# Fitting a helical minibinder to a cupin surface

The chemical problem at this site on a cupin domain-containing protein from uncultured Shewanella sp. was to cover scattered leucines and prolines while accommodating the charged side chains and loop backbone around them. The starting design, a 91-residue minibinder, approached it with its second and third helices.

Target sequence: MNISISSLLLVFYFFFNSYAYAQSSEAKQQGIAVDVITQSDISWDGSPLPSYPTGQPEVTILKITIQPGVSLPIHEHPYINAGILTKGQLTVVREDNGKTLHLKAGDSITELVNIWHYGKNEGKTPAEIIVFYAGVKGKPVTILEKNQKHTSP

Starting binder: MAMTEEEREELRERLRRIFKEAMESMREALEENPDISLSLLYEEFWEVMLEIHQIANASGGDEDMISDLMDEFIDEFEEFMEEVKRKRAQQ

The predicted pose of the binder on its target:
């Protein structure tokens, strides 16, 4: 009876992964669970996050409710911001290249910084998203895109 | 299904009225409390512009009309904020 080295490695790998899963489940049942929802130094499109700004910090947390079929206007954020979709679904689109992120309830987003984008609720129920902004006192966390159609070059 | 020019003008006037009332409310709040946070004013503007954008789209406004009006309101709010900052710098 010959057992290949590859077969033994596969069996070992399966046992190891099953053991790690069992330990995680038991730890959560013991009263405290810590799960990493996100950890990132890039925005969802792969763009690097900027350095933290100078000035007096000002934290903003918004809860944004978006009804079915509603699209937000094109905007950008000058500061690092991240959020969690708590209800429904939300589609986020980078304006200049069409890159798209689809969120469902429970998903997090490390949002674009200094990049034009918009969100739309393509679902049939309300979407709710809670967003944290790491801003600077007296500065806006959201900037609307101006269409310069009426300004001649 | 496109709007008539009369319907477009009625929508423009409605949206301008919403924005004008929001700006007047912010001016009245500043009269009562000149030290209102600039961040509060920015968030009120963002919220009003979300409302205007949604009303315009739900009423059948076209992209050019909506964009032109929103640019107008952005310019007006930026001028208002520069006035607020200038007055505070003089105190």
């Amino acid at each position: 009876m010959n057992i290949s080295i590859s077969s033994l490695l596969l069996v070992f790998y399966f046992f190891f992964n099953s053991y790690a899963y069992a330990q995680s489940s038991e730890a959560k049942q013991q009263g405290i669970a810590v799960d990493v929802i996100t950890q990132s130094d890039i925005s969802w499109d792969g763009s690097p996050l900027p350095s933290y700004p100078t000035g007096q910090p000002e934290v903003t947390i918004l809860k944004i409710t978006i009804q079915p079929g509603v699209s937000l206007p094109i905007h950008e954020h000058p500061y690092i911001n991240a959020g969690i979709l708590t209800k429904g679904q939300l589609t986020v689109v980078r304006e200049d290249n069409g890159k798209t992120l689809h969120l469902k309830a429970g998903d997090s987003i490390t949002e674009l910084v200094n990049i034009w984008h918009y969100g739309k609720n393509e679902g049939k129920t309300p979407a709710e998203i809670i967003v944290f902004y790491a801003g600077v006192k007296g500065k806006p966390v959201t900037i609307l895109e101006k269409n310069q159609k009426h300004t001649s070059p | 299904m496109a709007m008539t020019e009369e319907e477009r003008e009625e929508l423009r006037e409605r949206l301008r009225r919403i924005f004008k009332e929001a700006m007047e409310s912010m001016r009245e709040a500043l009269e009562e409390n000149p030290d209102i946070s600039l961040s509060l004013l920015y968030e009120e503007f963002w919220e009003v512009m979300l409302e205007i954008h949604q009303i315009a789209n739900a009423s059948g406004g076209d992209e050019d009309m909506i964009s032109d009006l929103m640019d107008e309101f952005i310019d007006e709010f930026e001028e208002f904020m520069e006035e607020v900052k200038r007055k505070r710098a003089q105190q």

All structures and binding effects described here were computed, and none was measured experimentally. Each mutant was made from the best design so far, the incumbent, and compared with it. Mutated positions always belong to the binder.

## The L144–K146 segment and its flanks

The first mutant combined E to Y at position 43, D to L at 71, I to V at 74 and D to Q at 75. The original residues touched target L62, K146/N147, L144/K146 and K146, respectively. Predicted affinity fell sharply, and no reliable complex emerged. Losing both acidic groups beside target K146 may have contributed.

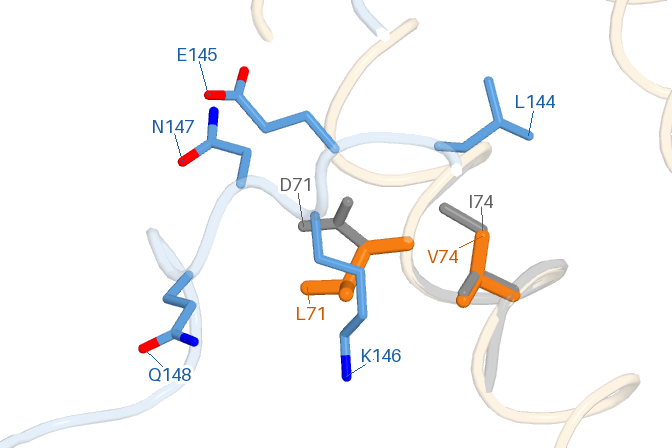
D to L at 71 and I to V at 74 near target L144, K146 and N147, overlaid on the incumbent's pose, with old side chains gray, new ones orange and target residues blue. The close-ups each come from a single predicted structure, whose polar contacts are dashed; the text follows the consensus of the predictions, so the two can differ.

Next came S to K at position 39, M to Y at 49, S to E at 67 and D to E at 75. Binder S39 and S67 had hydrogen-bonded to target E58 and N147, M49 had met target L144, and D75 had formed a salt bridge with target K146. The variant was a much weaker predicted binder, with no dependable placement. Every replacement was larger, so crowding was possible.

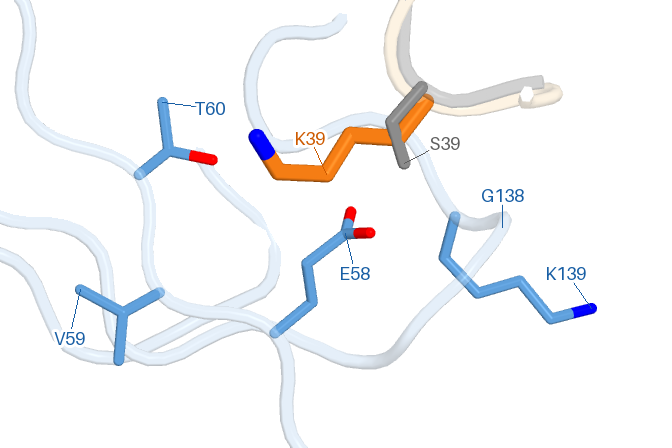
S to K at 39 near target E58 and G138, overlaid on the incumbent's pose.

H to V at position 53 accompanied I to Y at 74. The histidine had hydrogen-bonded to the backbone of target S71 and lain against L72 and P73; the isoleucine had covered target L144 and K146. The mutant was expected to bind far worse, and its docking was uncertain. Valine perhaps reached too little, or tyrosine too far.

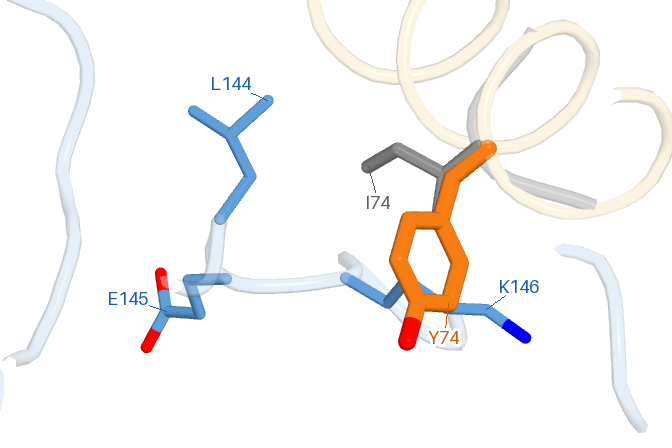
I to Y at 74 near target L144 and K146, overlaid on the incumbent's pose.

S to V at position 39 removed the hydroxyl bonded to target E58, while E to A at 78 changed a residue without lasting target contact. Predicted affinity dropped steeply, leaving no trustworthy pose. Valine's inability to donate that hydrogen bond offered the simplest explanation, although neither mutation was tested alone.

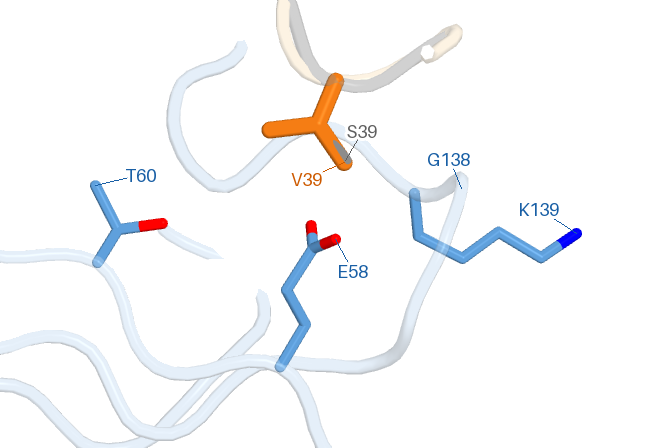
S to V at 39 near target E58 and T60, overlaid on the incumbent's pose.

Another mutant carried Y to F at position 42, E to Q at 43, M to Y at 70 and I to T at 74. These positions had touched target K139/P140, L62, P73 and L144/K146, respectively. It was a far weaker binder in the model, which could not place it reliably. Polar threonine beside target L144 was one possible liability among several.

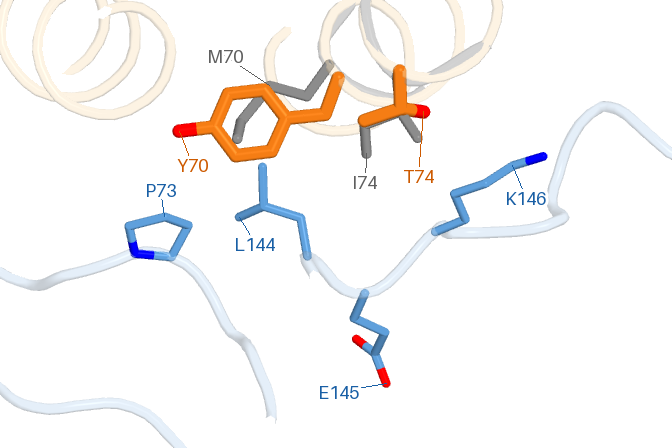
M to Y at 70 and I to T at 74 near target P73 and L144, overlaid on the incumbent's pose.

S to Y at position 39 and H to Y at 53 replaced the hydrogen-bonding partners of target E58 and the S71 backbone. Binding was predicted to be much worse, with no settled arrangement. Tyrosine was plausibly too bulky for the serine's place, leaving its effect at 53 unresolved.

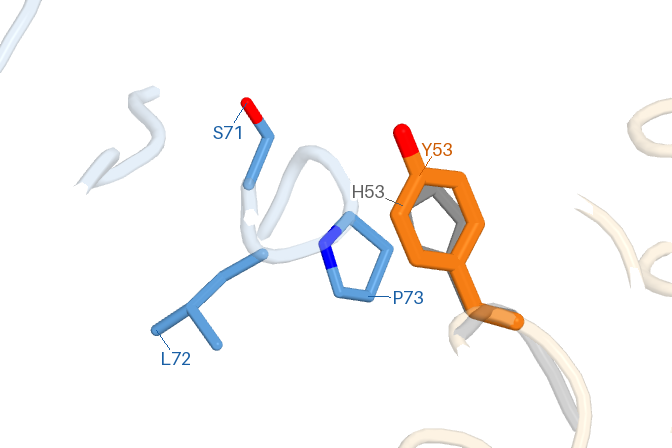
H to Y at 53 near target S71, L72 and P73, overlaid on the incumbent's pose.

I to L at position 74 altered the contact with target L144 and K146, alongside E to Q at the noncontacting position 78. Computed affinity fell greatly, and no credible complex formed. Isoleucine's branching may have mattered, although an indirect role for binder E78 remained possible.

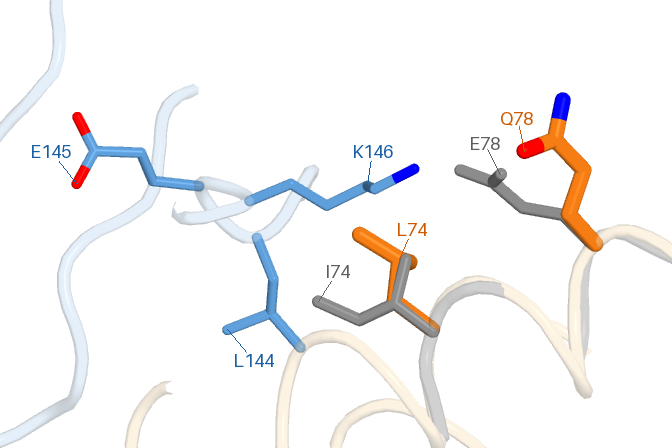
I to L at 74 and E to Q at 78 near target L144 and K146, overlaid on the incumbent's pose.

## The S71–P73 loop and the surrounding surface

F to Y at position 45, against target L144, was paired with H to F at 53, against target S71–P73. This variant was a stronger predicted binder and became the incumbent. Binder Y45 retained its contact, while F53 covered the same loop without the hydrogen bond. Binder E63 gained contact with target K149, and binder S67 lost its bond to target N147. A nonpolar ring probably suited the leucine and proline, but Y45 might also have helped.

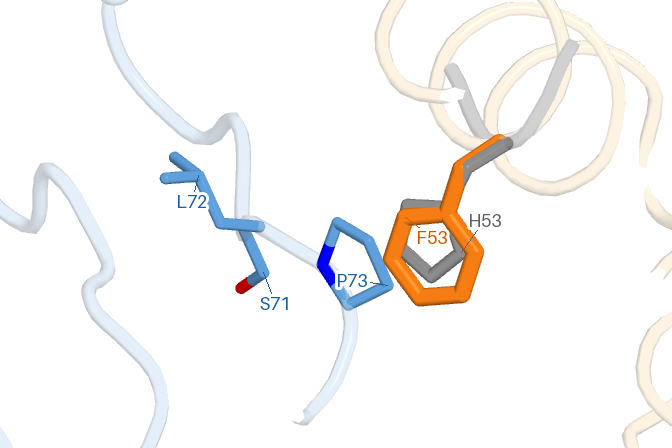
H to F at 53 near target S71, L72 and P73.

L to I at position 38 and E to L at 63 changed the residues touching target G138 and K149. The mutant was expected to bind far worse, and its position was unresolved. Lost charge attraction or isoleucine's poorer helix propensity could have been responsible.

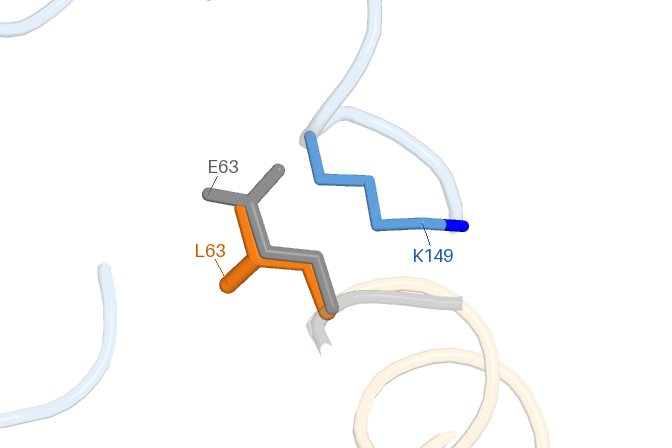
E to L at 63 near target K149, overlaid on the incumbent's pose.

E to M at position 43, I to M at 74, D to W at 75 and K to Q at 85 followed. The first three had met target L62, L144/K146 and K146; the last had no steady partner. Predicted affinity was greatly lowered. Both methionines preserved their contacts and binder W46 gained target P73, but W75 only grazed target K146, and binder E63 left target K149. The missing salt bridge was a likely cost.

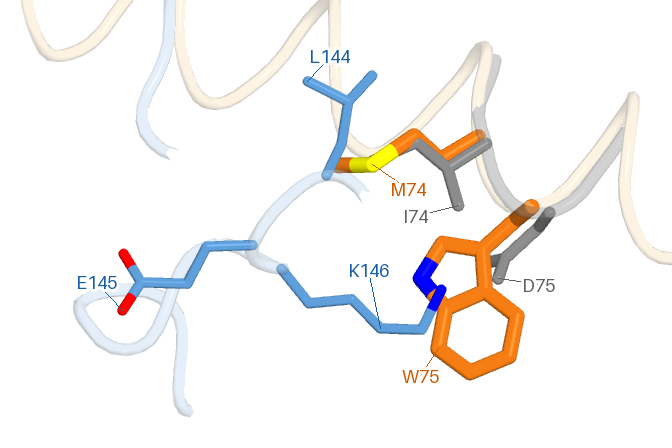
I to M at 74 and D to W at 75 near target L144 and K146.

M to L at position 3, a noncontacting site, joined W to T at 46, F to H at 53 and D to N at 71. The latter three had touched target H75/T142/L144, S71–P73 and K146, respectively. The variant was a weaker predicted binder. Binder H53 and N71 hydrogen-bonded to the backbones of target S71 and N147, but T46 reached only target T142, and binder Y45 and I74 lost target L144. The polar gains apparently could not offset the reduced packing.

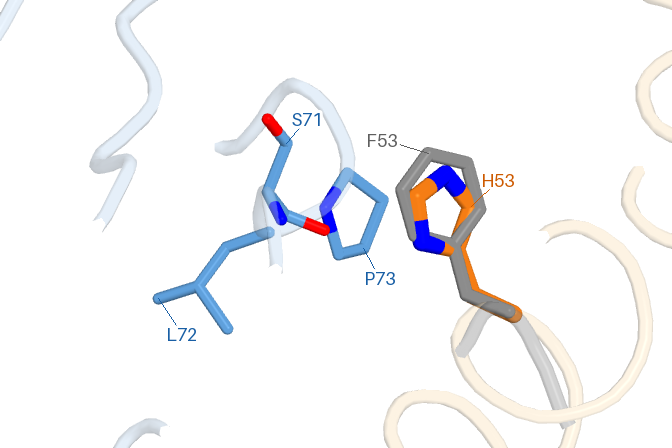
F to H at 53 near target S71, L72 and P73.

Y to Q at position 42, M to W at 49 and D to A at 75 replaced the partners of target K139/P140, L144 and K146, together with K to H at the noncontacting position 85. Modelled binding was far worse, without a convincing pose. Losing both a ring against proline and a salt bridge may have been too costly.

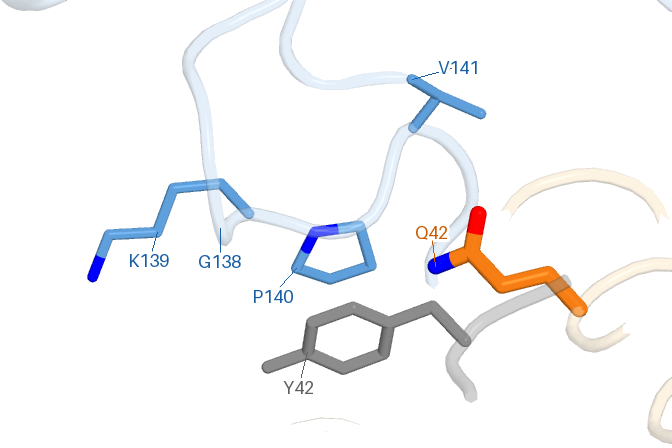
Y to Q at 42 near target K139 and P140.

S to E at position 39, Y to L at 45, F to A at 53 and D to M at 75 changed contacts with target E58, L144, S71–P73 and K146, respectively. Predicted affinity fell sharply, and docking became unreliable. Repulsion from target E58 and an uncovered P73 were both plausible causes.

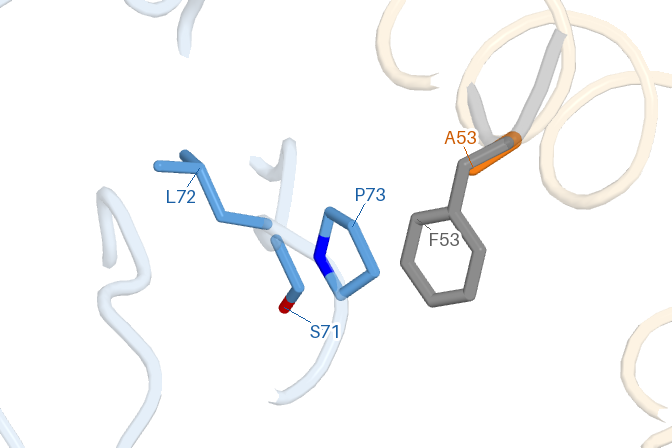
F to A at 53 near target S71, L72 and P73, overlaid on the incumbent's pose.

## The E58–L62 strand and the outlying loops

I to K at position 18 and I to L at 36, both without steady contacts, accompanied S to N at 37 and E to L at 43. The serine had grazed target E58, and the glutamate had rested on target L62. This variant was a stronger predicted binder and became the incumbent, carrying all four mutations forward.

Binder N37 hydrogen-bonded to target E58 and touched K137, while binder L43 met target L62. Binder S39 gained a bond to the target G138 backbone, and binder E63 lost target K149. Asparagine's longer reach and the pairing of leucines both made chemical sense, though their contributions could not be separated.

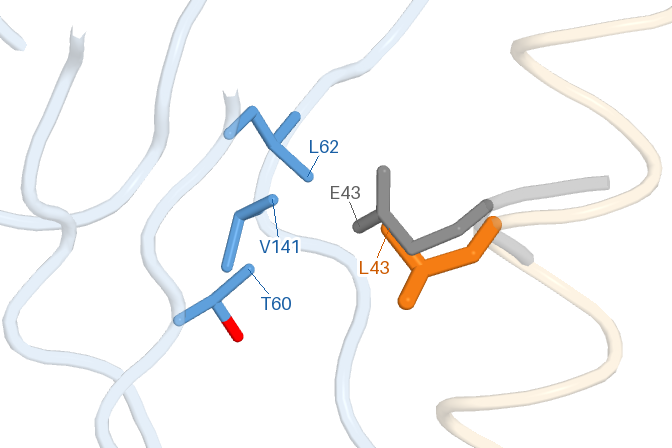
E to L at 43 near target T60, L62 and V141.

S to R at position 39, Y to L at 45, F to K at 53 and E to Y at 63 replaced the partners of target E58/G138, L144, S71–P73 and H150, respectively. The mutant was expected to bind far worse and had no reliable pose. Arginine could complement glutamate's charge, but perhaps could not fit where serine had.

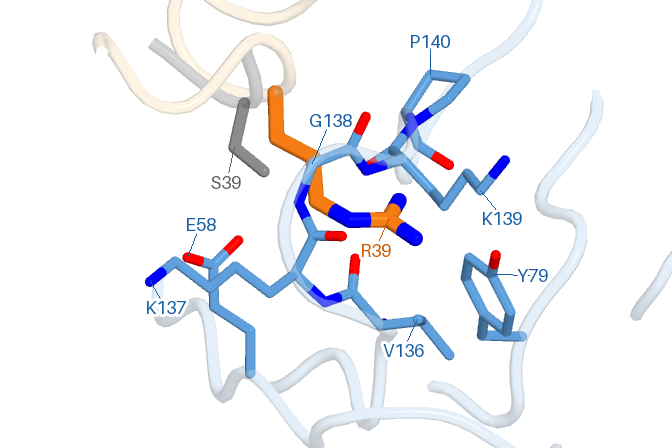
S to R at 39 near target E58 and G138, overlaid on the incumbent's pose.

Y to F at position 42 and L to F at 50 altered the residues against target K139/P140 and P73. Predicted affinity fell greatly. The binder shifted, neither phenylalanine held a contact, and binder N37, Y45 and W46 lost target K137, L144 and H75, respectively. Extra bulk at 50 or the missing hydroxyl at 42 may have displaced it.

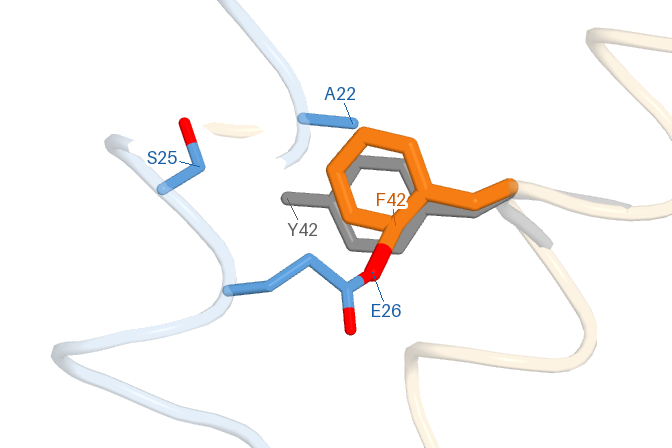
Y to F at 42 with target A22, S25 and E26, the incumbent superposed on the mutant's pose.

E to D at position 63 shortened the residue against target H150, and D to N at 64 neutralized one that skirted target K149. The variant was about the same in predicted binding, so the incumbent stayed. Binder D63 kept its contact and N64 had none, suggesting a tolerant edge.

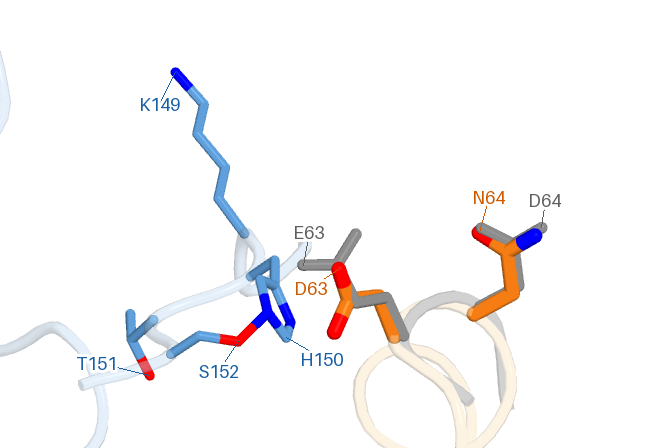
E to D at 63 and D to N at 64 near target K149 and H150.

## What the target asked of a binder

The best design combined F to Y at 45 and H to F at 53 with I to K at 18, I to L at 36, S to N at 37 and E to L at 43. It was predicted to bind better than the start, through a confidently modelled interface.

Final binder: MAMTEEEREELRERLRRKFKEAMESMREALEENPDLNLSLLYLEYWEVMLEIFQIANASGGDEDMISDLMDEFIDEFEEFMEEVKRKRAQQ

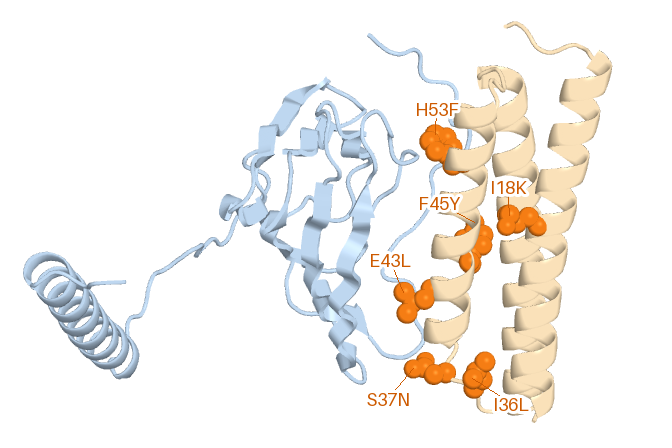
The final complex, with the target pale blue, the binder pale orange and side chains differing from the start as orange spheres.

The predictions favored a largely hydrophobic center: binder Y45, W46, M49, M70 and I74 around target L144, and binder L50 and F53 against target P73. They also favored leucine at 43 against target L62 and tyrosine at 42 over target K139 and P140. At the margins, they favored compact hydrogen-bond donors at 37 and 39 for target E58, and aspartates at 71 and 75 for the target N147 backbone and K146. Binder positions 63 and 64 tolerated conservative change.

Because mutations always came in groups, individual preferences remained inferences. On that basis, the predictions argued against enlarging binder S39 or L50, shrinking W46 or F53, replacing Y42 or I74 even with close relatives, and surrendering the D75 salt bridge.